The target was the phosphocarrier protein from Eubacteriales.

Target sequence: MLEKKIIVKEQNGLHARPAGAVVKIAGEFKSRVYIDVNGKKANAKSIMGVMSLGVKENQEITIIVDGEDEGDALNALVKLIESNFEI

Starting nanobody (VHH), numbered sequentially along the chain: QVQLVESGGGLVQAGGSLRLSCAVSGRTSSIAETGWFRQAPGKEREFVATIIVETGSILYADSVKGRFTISRDTAKNMVFLQMNSLKIEDTALYYCAVTLPVTPSTSPSEIGKIYWGQGTQVTVSS

Here is the predicted structure of the unmutated complex.
């Protein structure tokens, strides 16, 4: 299991389009992927779950990955977020 | 390609109950998520509840946890929201929502696509 804290810089936070991008990338990996915000945890393979976290611009989130490809999954998600959810 | 029709809204006294229904039709063989959102006048649309179809995992907004229950009838392609102990603050237009699976062939314009119903009004009075 790996964890990494990262700041979301998207103007409207994790709204539907960034949430969809997260799900697309997370879905490429066999590992379980979660996003935690202040103790609220959502499955990162769920668009509605990610949106439910209510992430705002410049809010810190924790990415949690657990599985056989967790290193690759974490790297891909960090890259996605650093690119401001460009696919 | 997916159509959603909500029903069951209405006027109810605080402390009462309502059950919302959502009929899902069209291309429904591969729904990824289904859920409910709501929008009160002058406020942003907010999350209420969701089910991840593949896993059966359910998530509720903190404001409704313990009072609302989401469920599905897979055979009839129906989604339900049982709303108990209703409060004036629950007054809103309630939307049923679904997503389709995001696959390698999903085009950039379809990333984050959510299919919405027209909504059903719930009004809670004192």
């Amino acid at each position: 299991m790996l964890e990494k804290k990262i700041i979301v810089k998207e103007q409207n936070g994790l709204h539907a389009r960034p949430a969809g991008a997260v799900v697309k990338i997370a879905g490429e990996f066999k590992s379980r992927v979660y996003i935690d915000v202040n103790g609220k945890k959502a499955n990162a393979k769920s668009i509605m779950g990610v949106m439910s976290l209510g992430v705002k611009e410049n809010q810190e989130i924790t990415i949690i990955v657990d599985g056989e490809d967790e290193g690759d999954a974490l790297n891909a998600l960090v890259k996605l977020i650093e690119s401001n959810f460009e696919i | 390609q997916v159509q959603l029709v909500e029903s069951g809204g209405g006027l109810v006294q605080a402390g009462g109950s309502l059950r919302l229904s959502c009929a899902v039709s069209g291309r429904t063989s591969s729904i990824a998520e289904t859920g409910w959102f709501r929008q009160a006048p002058g406020k942003e649309r907010e999350f209420v509840a969701t089910i991840i179809v593949e896993t059966g995992s359910i998530l509720y907004a903190d404001s409704v946890k313990g009072r609302f229950t989401i469920s599905r009838d897979t055979a009839k392609n129906m989604v339900f929201l049982q709303m108990n102990s209703l409060k004036i603050e629950d007054t809103a237009l309630y939307y049923c929502a679904v997503t389709l699976p995001v696959t390698p062939s999903t085009s950039p314009s379809e990333i984050g696509k959510i299919y919405w119903g027209q909504g059903t009004q719930v009004t809670v009075s004192s």

All structures and binding effects described here were computed rather than measured.

The first trial made the edit Ile111Glu in the binder's CDR3, where isoleucine rested against target Gly20, Ala21, Lys24 and Ile87. Predicted affinity fell sharply, and no reliable binding mode emerged. Despite the nearby lysine, this patch probably needed nonpolar contact that a carboxylate could not supply.

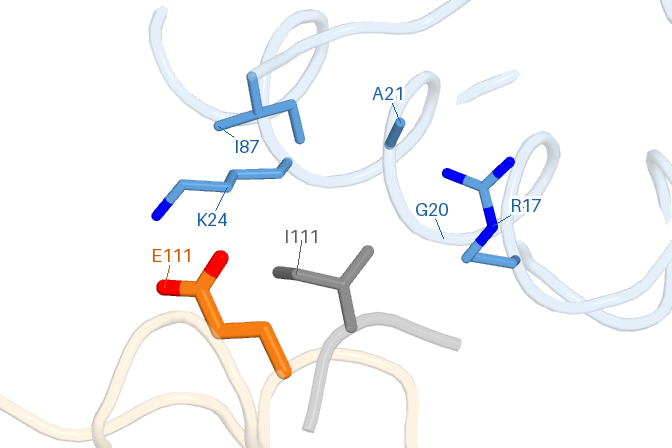
Ile111Glu overlaid on the earlier pose, with the old side chain gray, the new one orange and target Gly20, Ala21, Lys24 and Ile87 blue. Dashes in these pictures mark polar contacts in a single prediction; the text goes by what most predictions agree on, which may be fewer bonds.

Glu33Thr altered a CDR1 residue that hydrogen-bonded to target Ser46 and the backbone of Ile47 and Met48. The variant ranked far lower and could not be placed with confidence. Threonine was probably too short to reach these partners, and it lacked a charge suited to backbone NH groups at the start of a helix.

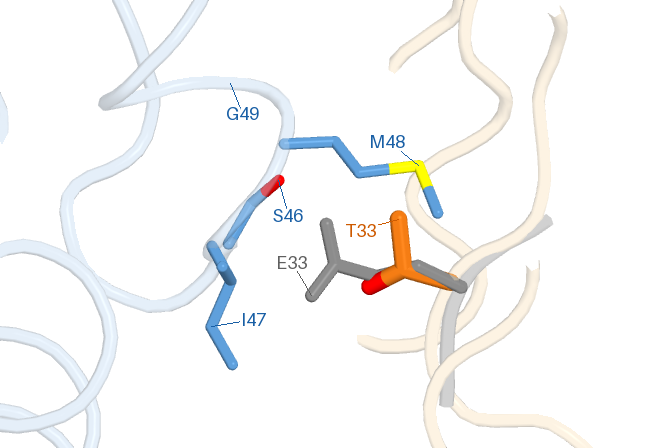
Glu33Thr overlaid on the earlier pose beside target Ser46, Ile47 and Met48.

In CDR3, Ile114Phe replaced a side chain lying against target Met51. This design was predicted to bind worse. The ring reached target Ala16, Ile47 and Met48 as well as Met51, and binder Pro104 and Thr106 gained backbone hydrogen bonds to target Lys24, so the contacts did not explain the decline.

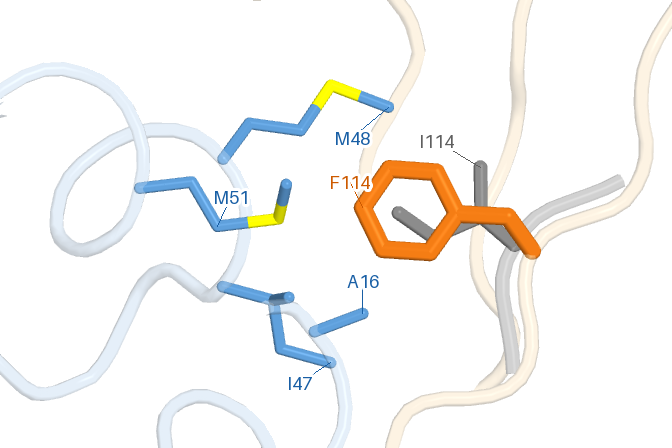
Ile114Phe with target Ala16, Ile47, Met48 and Met51.

Gly35Arg added a long, charged side chain where CDR1 only grazed target Met48. The edit was predicted to be severely damaging. No dependable complex was obtained, possibly because arginine had no room beside the methionine.

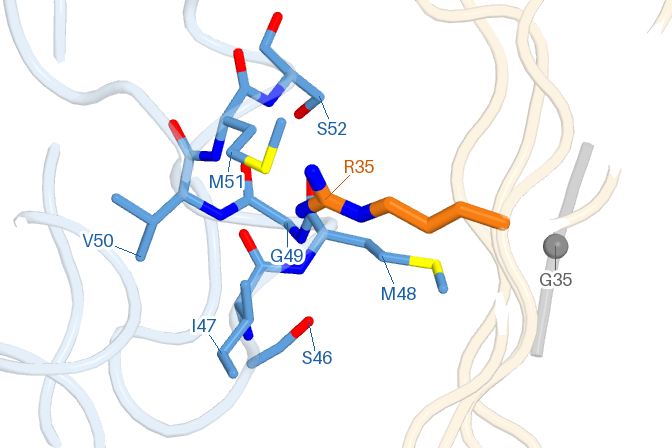
Gly35Arg overlaid on the earlier pose near target Ser46 through Ser52.

The next trial, Thr99Met, changed a CDR3 residue in contact with target Ile47. It ranked far lower, leaving the binder's placement uncertain. Methionine may have been too long for the space beside that isoleucine.

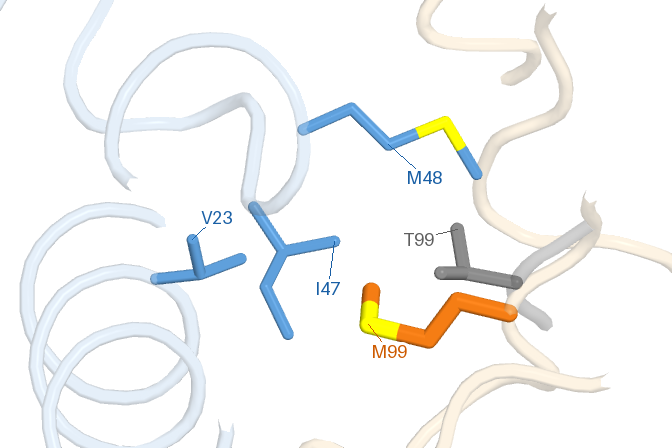
Thr99Met with target Val23, Ile47 and Met48.

Thr34Gly removed the side chain of a CDR1 residue that had only marginal contact with target Met48. The modelled interface improved, and this variant replaced the starting sequence as the working design. Glycine remained peripheral, but binder Ile52 now met target Lys45, binder Ser57 hydrogen-bonded to target Asn43, and binder Leu59 reached target Gly49. Binder Glu33 lost its packing against target Ile47. A more flexible backbone may have allowed the neighboring CDR2 to settle closer.

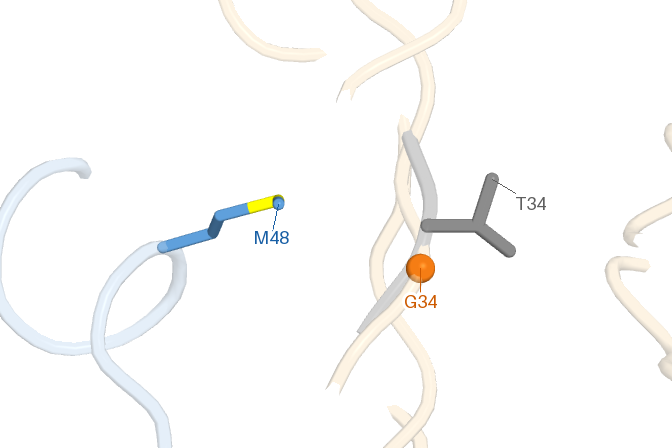
Thr34Gly with target Met48.

Gly35Pro put a rigid ring at the binder position that skimmed target Met48. Predicted affinity dropped steeply, with no well-defined complex. Proline removes a backbone NH and restricts the chain, which could have distorted this part of the nanobody.

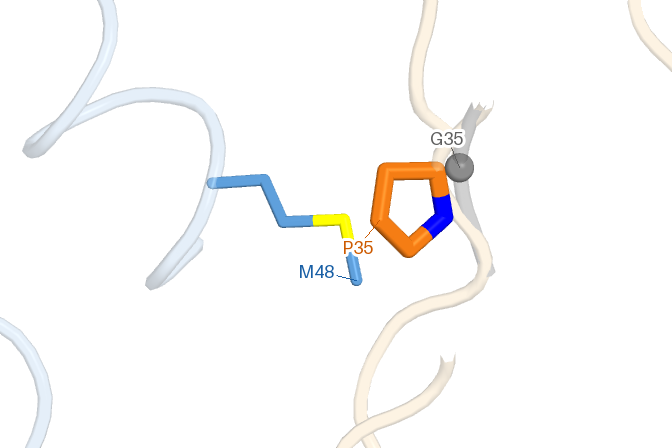
Gly35Pro overlaid on the earlier pose beside target Met48.

Gly35Phe placed an aromatic group at the same site next to target Met48. The variant was predicted to bind much worse, and its orientation was unresolved. Since charged, cyclic and aromatic replacements had fared alike, the position probably depended on glycine's small size.

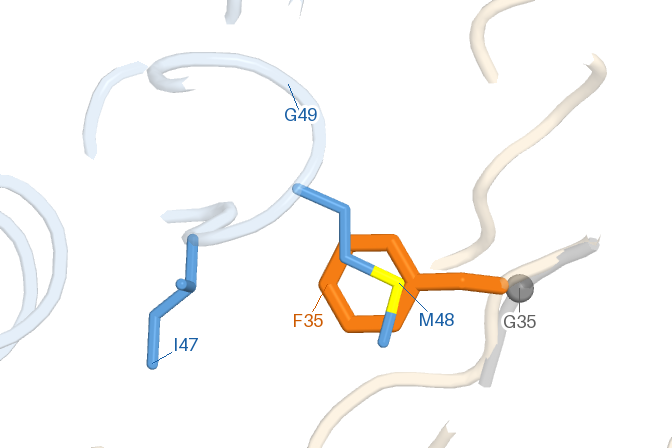
Gly35Phe overlaid on the earlier pose with target Ile47, Met48 and Gly49.

In CDR2, Ile52Phe enlarged a residue nestled against target Lys45 and Ser46. It ranked far below the working design and gave no trustworthy arrangement. The ring may have crowded target Ser46, the hydrogen-bond partner of binder Glu33.

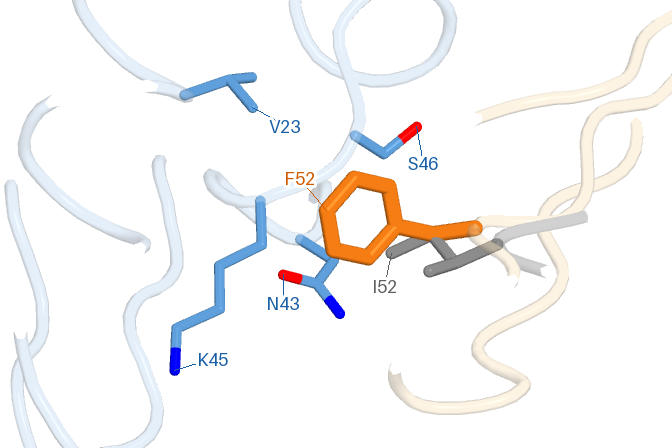
Ile52Phe overlaid on the earlier pose near target Asn43, Lys45 and Ser46.

Thr99Ser took a methyl group from the binder residue touching target Ile47. Predicted affinity rose, and the edit joined Thr34Gly in the working design. Serine only brushed target Ile47 and Met48, while binder Ile114 gained contact with that isoleucine. The benefit may therefore have come from a small adjustment of CDR3 around it.

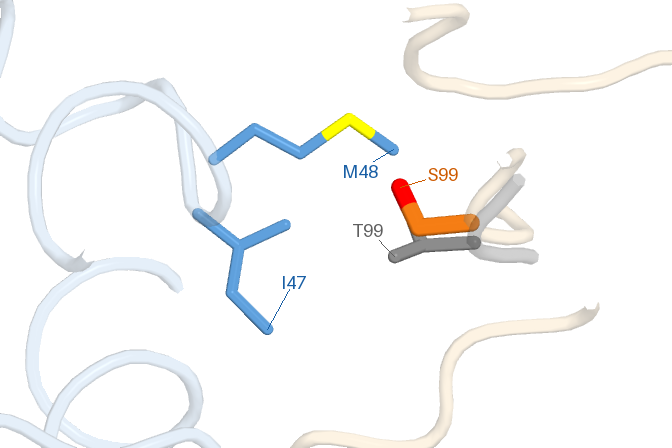
Thr99Ser with target Ile47 and Met48.

Ile111Lys introduced a positive charge where the binder covered target Gly20, Ala21, Lys24 and Ile87. This was predicted to be highly damaging, and no convincing binding mode remained. Repulsion from target Lys24 was possible, but the similar result with glutamate pointed to loss of hydrophobic packing as a shared cause.

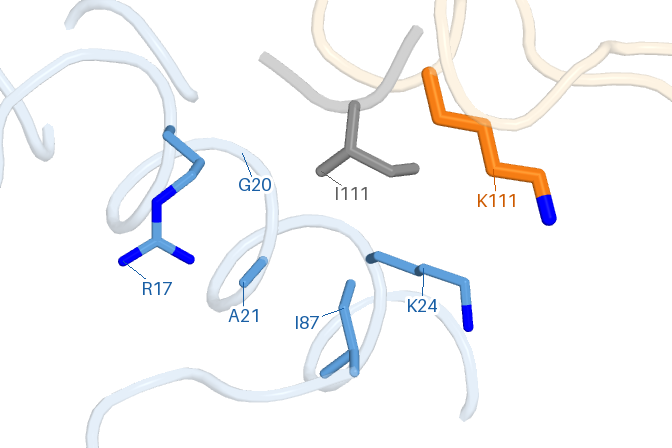
Ile111Lys with target Arg17, Gly20, Ala21, Lys24 and Ile87.

Leu59His exchanged the CDR2 residue lying over target Gly49. The edit was predicted to be tolerated, ranking about the same, and was not carried forward. Histidine made glancing contacts with target Lys41, Gly49 and Ser52, while binder Val102 lost its packing against target Lys24. The leucine contact thus appeared dispensable.

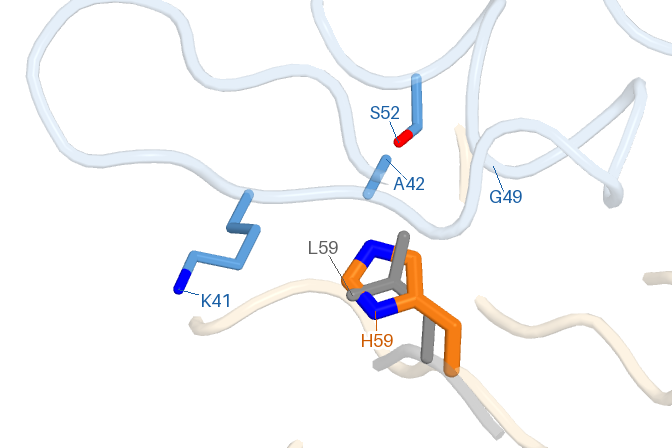
Leu59His with target Lys41, Ala42, Gly49 and Ser52.

Gly34Pro stiffened CDR1 at a residue on the fringe of target Met48. The modelled interface deteriorated greatly. Proline kept that faint contact, but the binder shifted, and its Glu33 lost both packing against target Ser46 and the hydrogen bonds to the backbone of target Ile47 and Met48. New contacts from binder Phe37 and Leu59 to target Met51 and Ser52, respectively, did not compensate. The constrained backbone probably pulled the adjacent glutamate out of position.

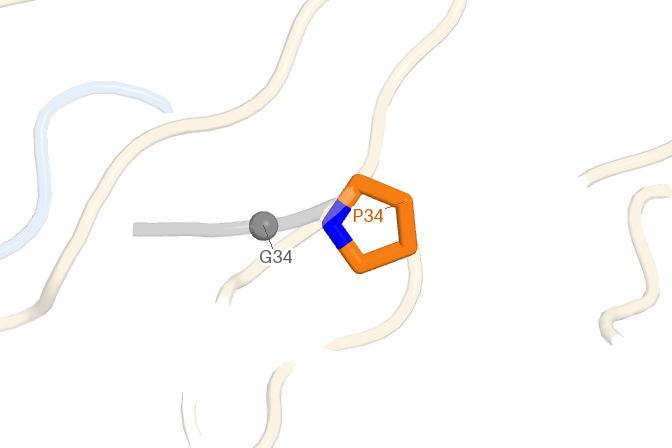
Gly34Pro, with no target residue close enough to be drawn.

Thr50Ile in CDR2 and Ala97Gly in CDR3 together changed two residues that pressed against target Met48. The pair ranked much lower. In a shifted complex, isoleucine kept that contact while glycine scarcely reached it. Binder Phe37 and Ile114 gained packing against target Met51 and Met48, respectively, but binder Ile52, Val102 and Ile111 lost theirs against target Ser46, Lys24 and Gly20. Reshaping the pocket around the methionine may have displaced the binder, though neither edit could be blamed alone.

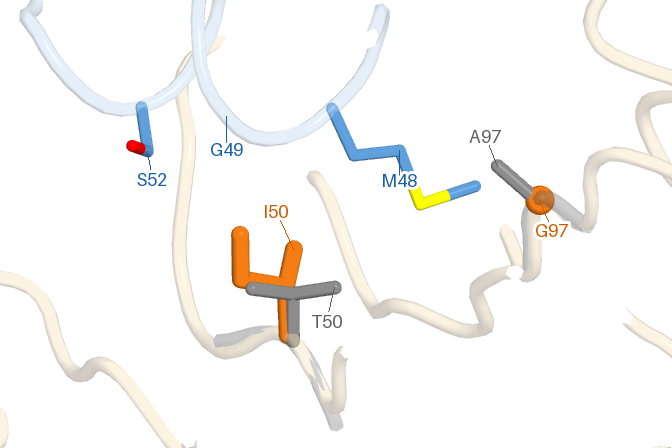
Thr50Ile and Ala97Gly near target Met48, Gly49 and Ser52, with the old binder overlaid on the new pose.

Ser99Val and Val102Ile were combined in CDR3, where serine lightly touched target Ile47 and Met48 and valine leaned on target Lys24. The variant was predicted to bind better and became the working design. Binder Val99 packed against target Ile47, and binder Ile102 kept the lysine contact. Compact nonpolar groups plausibly suited both the isoleucine and the lysine's hydrocarbon stem, but the two contributions were not separated.

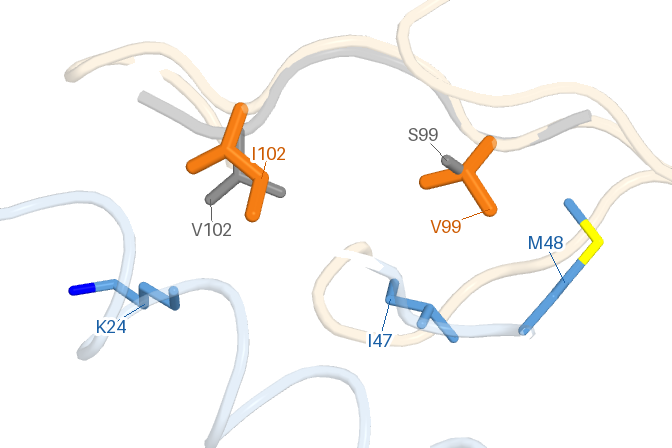
Ser99Val and Val102Ile with target Lys24, Ile47 and Met48.

Glu33Leu and Gly34Ala replaced the binder glutamate bonded to target Ser46, Ile47 and Met48, along with the glycine at the edge of that methionine. Predicted affinity fell markedly, and the complex could not be modelled reliably. Leucine's inability to form side-chain hydrogen bonds was a likely cause, consistent with Glu33Thr, although alanine may also have contributed.

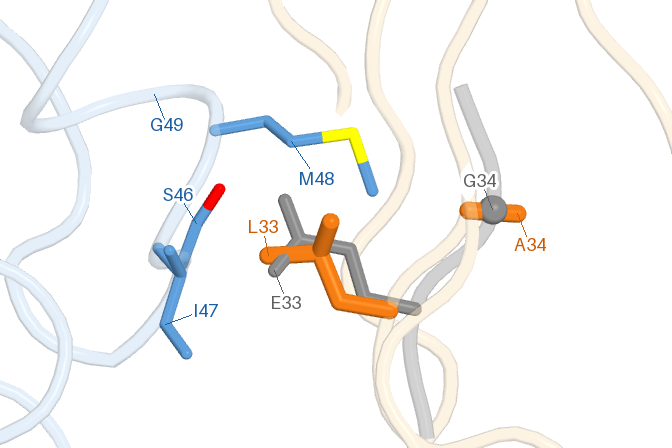
Glu33Leu and Gly34Ala overlaid on the earlier pose beside target Ser46 through Gly49.

Ile102Pro and Ile111Val altered two CDR3 residues that shared target Lys24, the latter also touching target Gly20 and Ile87. The combination ranked far lower. Proline made no consistent target contact, and valine retained only the lysine. Reduced nonpolar coverage or a change in loop shape could have been responsible, and the edits were not tested singly.

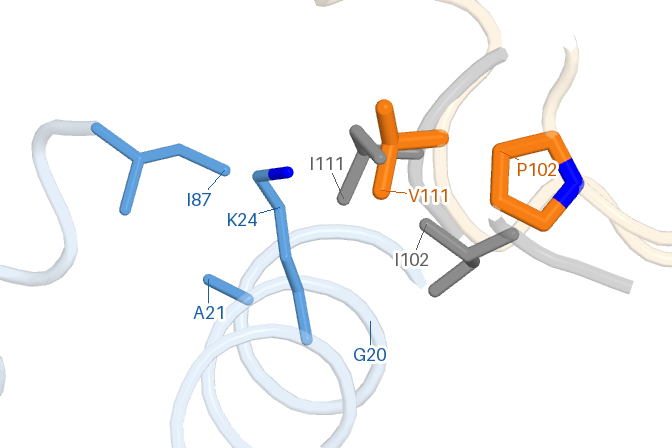
Ile102Pro and Ile111Val with target Gly20, Ala21, Lys24 and Ile87.

The best design overall differed from the start by Thr34Gly, Thr99Val and Val102Ile. It ranked far higher than the starting nanobody, and its interface was predicted with confidence.

Final sequence: QVQLVESGGGLVQAGGSLRLSCAVSGRTSSIAEGGWFRQAPGKEREFVATIIVETGSILYADSVKGRFTISRDTAKNMVFLQMNSLKIEDTALYYCAVVLPITPSTSPSEIGKIYWGQGTQVTVSS

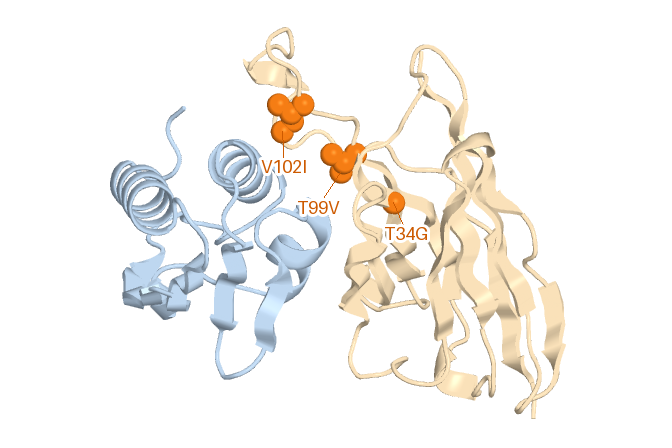
The whole final complex, with the target pale blue, the binder pale orange and side chains that differ from the start as orange spheres.

The predictions favored a binder with Glu33 hydrogen-bonded to target Ser46 and the backbone of Ile47 and Met48, followed by glycines at binder positions 34 and 35. Binder Phe37, Phe47, Thr50 and Ala97 surrounded target Met48. In CDR2, Ile52 lay against target Asn43, Lys45 and Ser46, and binder Ser57 hydrogen-bonded to that asparagine, while position 59 accepted leucine or histidine. CDR3 scored best with branched aliphatic residues: Val99 against target Ile47, Ile102 against target Lys24, Ile111 across target Gly20, Lys24 and Ile87, and Ile114 over target Ile47 and Met51. On the binder, the predictions disfavored replacing Glu33, proline at 34 or 35, bulk at 35 or 99, phenylalanine at 52 or 114, and either charge at 111, as well as the pairs Thr50Ile with Ala97Gly and Ile102Pro with Ile111Val.